An exposed phenylalanine stands out on a helix of the target, a thioesterase domain-containing protein from Panagrolimaus sp. JU765. The site also takes in an N-terminal loop and strands rich in charged residues, and the binder is a 93-residue minibinder. All structures and outcomes here come from computation, not from experiment.

Target sequence: MPHGRGNLQYFKALEKYWKKRPNVHGFHSMLVNCELISAEPGRIKYEFPVLTQYTNPFGTLHGGCTFTLLDECLSNAIFDPEKHDKCQTGVTISMTISYLNGVRLGEKIIIEAQKLREGKSFAFIEGNVYRKSDGIPVALAQQTLALI

Starting binder: PEIELAGLHLFNKYPIFRAMVAARTAQRSAEYGISEKDLYVYAEADEDIDEDDGKTLVYLMVSVYKDKEQTQPVGDPAVYIFKVINGKLVRQN

At the start, binder Y59, M61, V79 and I81 cover the target helix around L8 and F11, with salt bridges nearby. Each round mutates the reference, meaning the best design so far, and only an improvement is carried forward.

## Round 1

What does Q70→E do in a binder loop?

Prediction: It is predicted to strengthen binding and enters the reference. The glutamine hydrogen-bonds to the backbone of target G4, whereas the glutamate forms a salt bridge with target R5. A negative charge plausibly suits this arginine-bearing loop.

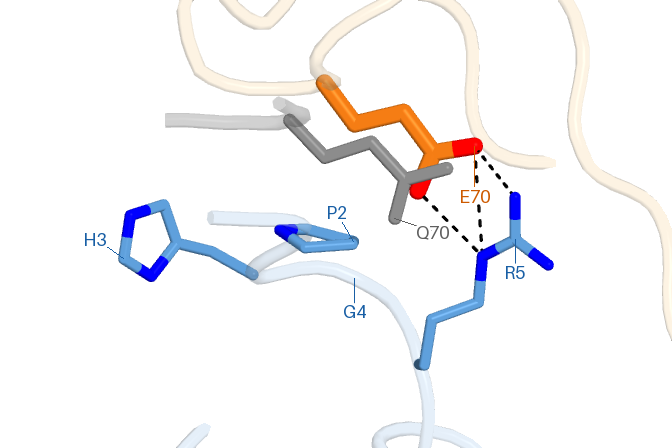
Q70→E beside target P2, H3, G4 and R5, with the old side chain gray, the new one orange and target residues blue. Each close-up shows one of several predicted models, with close polar atoms joined by dashes; a bond that most other predictions lack is treated as absent in the text.

## Round 2

How does the loop mutation P77→N fare?

Prediction: Predicted affinity is about the same, so the reference stays. Proline only grazes target I37 and S38, and asparagine brushes a wider patch without gripping it. Elsewhere, binder E51 loses its salt bridge to target K20.

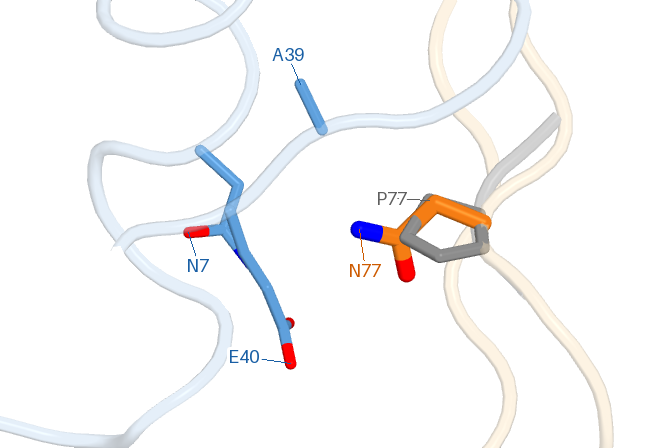
P77→N with target N7, A39 and E40.

## Round 3

What follows from E44→D + E47→Q + E51→R + T71→S, in strand 2 and the loops?

Prediction: The variant is a poorer predicted binder. Binder position 44 still rests on target L8, and positions 47 and 71 remain marginal. Reversing the charge at 51 removes the salt bridge to target K20, but round 2 loses that without harm, so the contacts offer no clear cause.

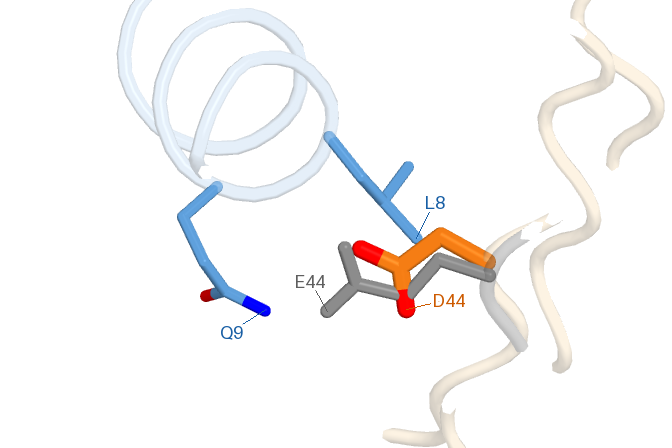
E44→D with target L8 and Q9.

## Round 4

What about E44→W + E69→F + D76→S + N93→Y, also in strand 2 and the loops?

Prediction: Predicted affinity is far lower. The variant cannot be placed reliably on the target, so its contacts are unknown. In the reference, binder E44 lies against target L8, and binder D76 pairs with target R43 and K45. Disturbing these may matter, but no single mutation can be blamed.

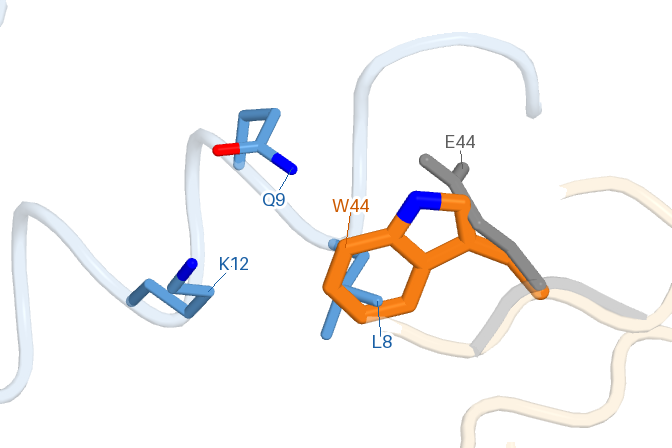
E44→W, with the variant laid onto the reference pose, near target L8, Q9 and K12.

## Round 5

Does V79→P in strand 4 change anything?

Prediction: The variant is a comparable predicted binder, and valine stays. Proline keeps the contact with target F11 and adds target I37. New contacts form at target N7 while binder Y59 loses its hydrogen bond to target E15, so gains and losses may cancel.

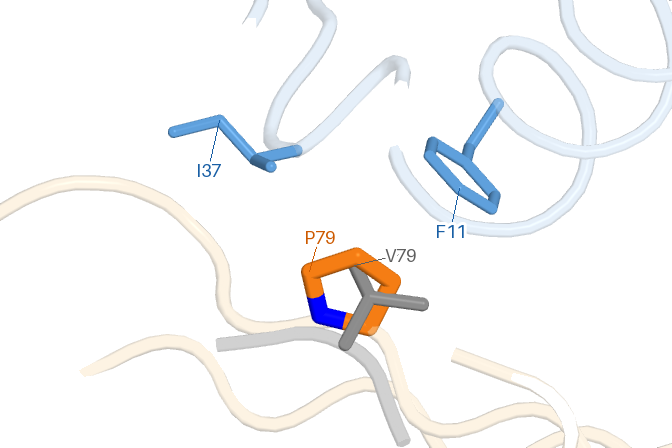
V79→P with target F11 and I37.

## Round 6

What is the effect of the loop mutation D76→W?

Prediction: Predicted affinity is higher, and W76 joins E70 in the reference. Aspartate forms salt bridges with target R43 and K45. Tryptophan instead lies across target S38, R43, I44, K45 and E112, hydrogen-bonding to E112. Long charged side chains have hydrocarbon stems, which probably give the broad ring a surface to rest on. Binder Y59 also gains contact with target F11.

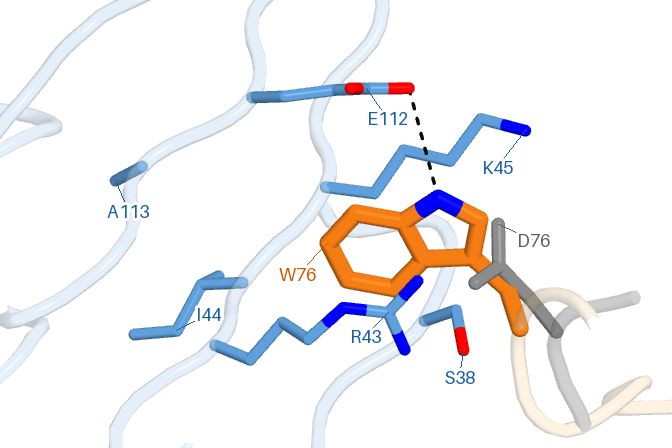
D76→W with target S38, R43, I44, K45, E112 and A113.

## Round 7

What happens when D48→E lengthens an acid on strand 2?

Prediction: Predicted affinity is essentially unchanged, and aspartate stays. Glutamate keeps the salt bridge to target K12, though it no longer packs against that lysine. The flexible partner can apparently reach either acid.

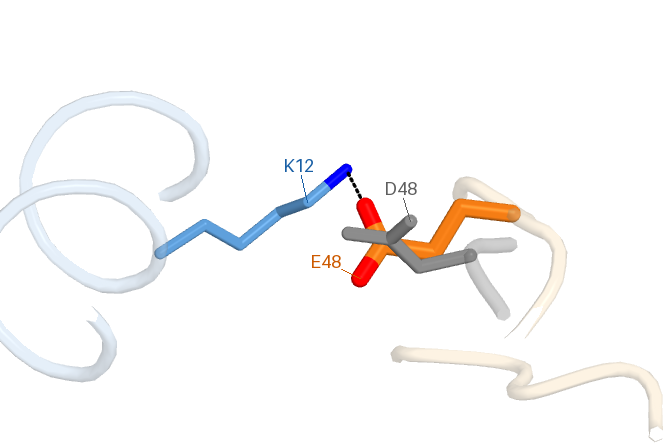
D48→E with target K12.

## Round 8

How does E4→P + Y65→F + P77→L + I81→V fare, across three strands and a loop?

Prediction: The set is predicted to weaken binding. Binder P4 gives up the salt bridge to target R5, and binder F65 lacks the hydroxyl that bonds to target N7. Leucine at 77 keeps the backbone hydrogen bond to target S38. Valine at 81 still meets target F11, but binder M61 no longer does. These losses may add up, though none is isolated here.

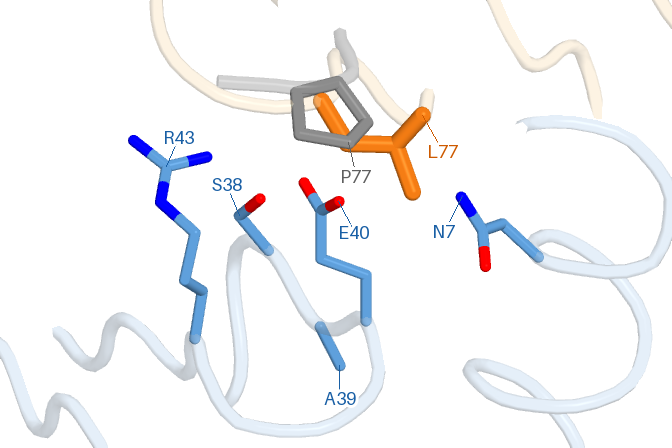
P77→L with target N7, S38, A39, E40 and R43.

## Round 9

What if E70→V makes this loop position nonpolar?

Prediction: Predicted affinity holds level, and glutamate stays. In the current reference it touches target P2 and H3 and hydrogen-bonds to the G4 backbone. Valine lies along target H3, G4 and R5 and bonds to G4 through its own backbone, which may compensate.

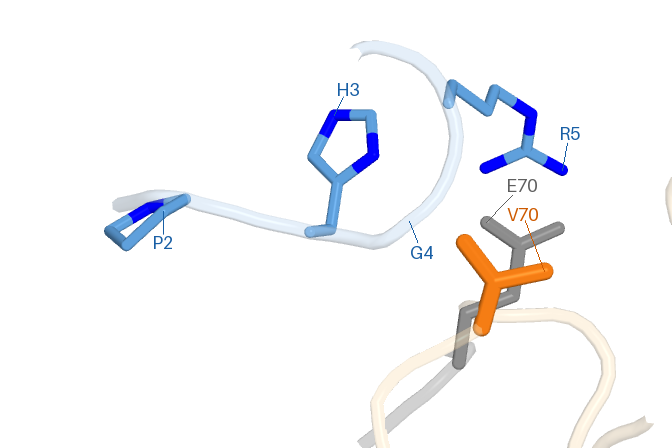
E70→V with target P2, H3, G4 and R5.

## Round 10

And what of the shorter acid, E70→D?

Prediction: This is a similar predicted binder and is not kept. Aspartate retains contact with target H3 but lets go of P2 and G4. A new hydrogen bond from binder Y65 to target E40 may help offset that.

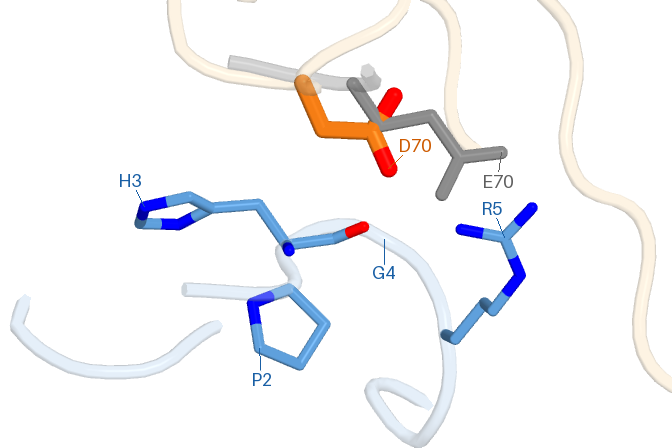
E70→D with target P2, H3, G4 and R5.

## Round 11

What does removing a strand 2 side chain with Y42→G do?

Prediction: Predicted affinity hardly moves, and tyrosine stays. Its packing against target G4 and R5 disappears, as does the salt bridge from binder E4 to target R5. Either these contribute little, or new contacts, such as binder P73 against target R43, make up for them.

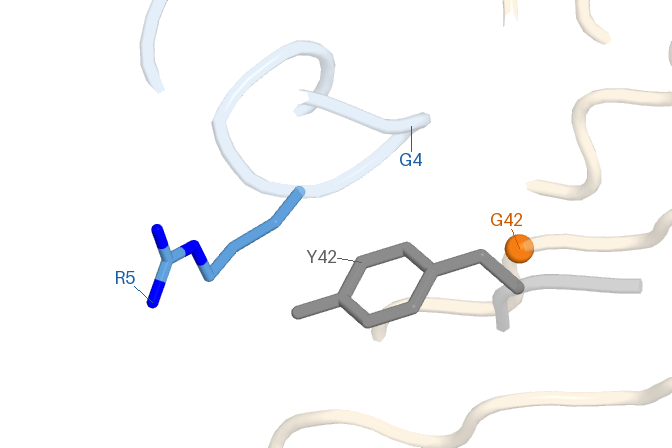
Y42→G with target G4 and R5.

## Round 12

How does N93→Y, at the binder's C-terminus, fare alone?

Prediction: It is predicted to weaken binding. Asparagine only skims target E35, while tyrosine settles against target I37. Meanwhile binder W76 loses its hydrogen bond to target E112, so the added contact may come at the cost of fit elsewhere.

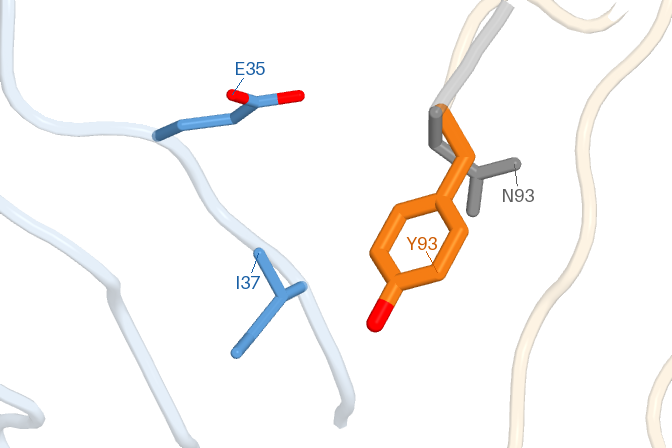
N93→Y with target E35 and I37.

## Round 13

What comes of I16→Q + S63→E + Q72→T + P77→N, in helix 2, strand 3 and a loop?

Prediction: The variant is a better predicted binder, and all four mutations enter the reference. Binder E63 packs against and hydrogen-bonds to target N7, which serine scarcely reaches, while binder Y65 loses its own bond there. Binder N77 keeps the backbone bond to target S38 and adds hydrogen bonds to S38 and the A39 backbone.

Positions 16 and 72 make no lasting target contact before or after, so the new polar bonds are the likelier explanation. No single mutation earns the credit, and P77→N alone is neutral on the earlier reference in round 2.

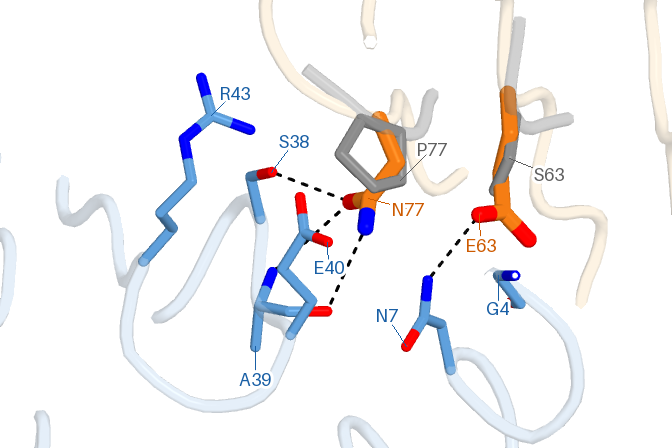
P77→N + S63→E with target G4, N7, S38, A39, E40 and R43.

## Round 14

What happens when D48→Q removes a charge from strand 2?

Prediction: Predicted affinity is much the same, and aspartate stays. Salt bridges to target K12 and K16 give way to a hydrogen bond with K12, and packing there persists. Taken with round 7, this suggests that a polar partner for the lysine is enough.

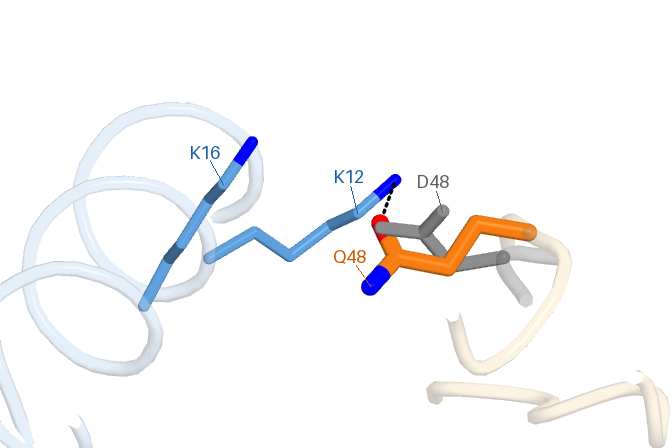
D48→Q with target K12 and K16.

## Round 15

What does Y42→D do on the same strand?

Prediction: It leaves predicted affinity about level and is not kept. Tyrosine leans on target R5, whereas aspartate only brushes target H3 and G4 and forms no salt bridge. As in round 11, the ring seems dispensable.

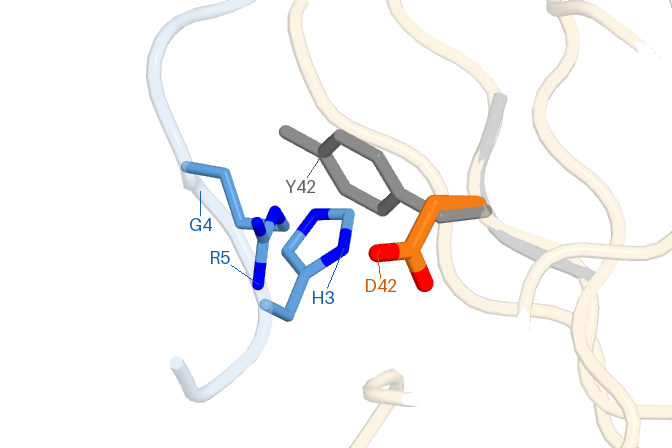
Y42→D with target H3, G4 and R5.

## Round 16

What if W76→D restores the starting loop residue?

Prediction: Predicted affinity is lower, so tryptophan stays. The salt bridges to target R43 and K45 return, but most of the packing goes, and the aspartate sits near the like-charged target E112. This agrees with round 6: covering the patch appears to be worth more than pairing with its charges.

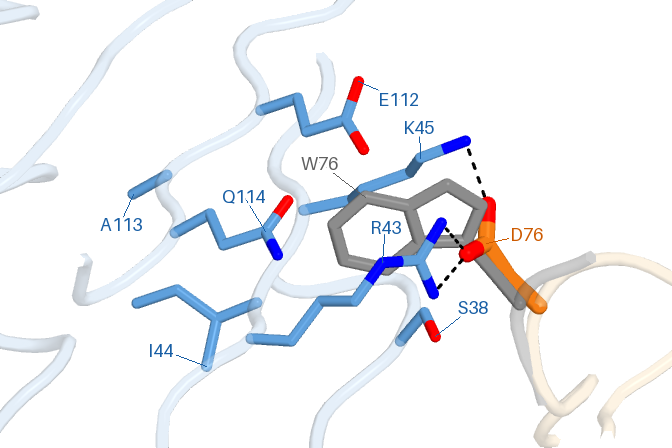
W76→D with target S38, R43, I44, K45, E112, A113 and Q114.

## The resulting design

The best design is the reference from round 13, a far better predicted binder than the start. It carries I16→Q + S63→E + Q70→E + Q72→T + D76→W + P77→N, and its interface is modelled with confidence.

Final binder: PEIELAGLHLFNKYPQFRAMVAARTAQRSAEYGISEKDLYVYAEADEDIDEDDGKTLVYLMVEVYKDKEETTPVGWNAVYIFKVINGKLVRQN

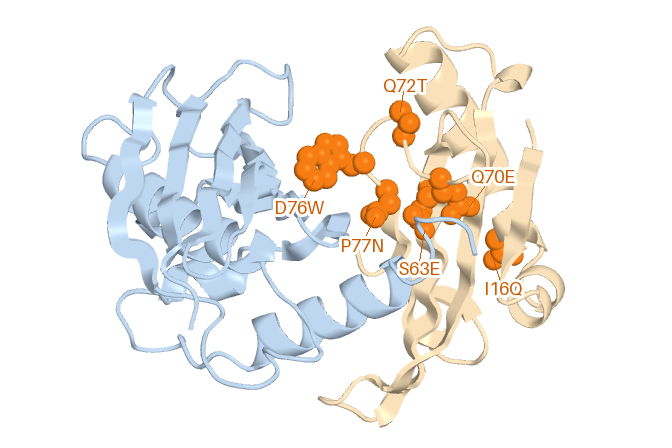
The final complex, with the target pale blue, the binder pale orange and side chains that differ from the start as orange spheres.

## What this target wants

The predictions most clearly favor tryptophan over aspartate at binder position 76, spread across target R43, K45 and their neighbors. At position 70, beside the target's N-terminal loop, they prefer glutamate to glutamine, although valine and aspartate later do about as well, so charge is not essential. They also favor the set containing binder E63 and N77, which offers hydrogen bonds to target N7, S38 and A39.

Binder Y59, M61, V79 and I81 supply a largely hydrophobic face for target L8 and F11, though that face is only lightly tested. Binder position 48 accepts an acid or glutamine opposite target K12, and position 42 tolerates losing its ring.

The predictions argue against tyrosine at binder position 93 and against the combinations in rounds 3, 4 and 8, whose individual culprits remain unresolved.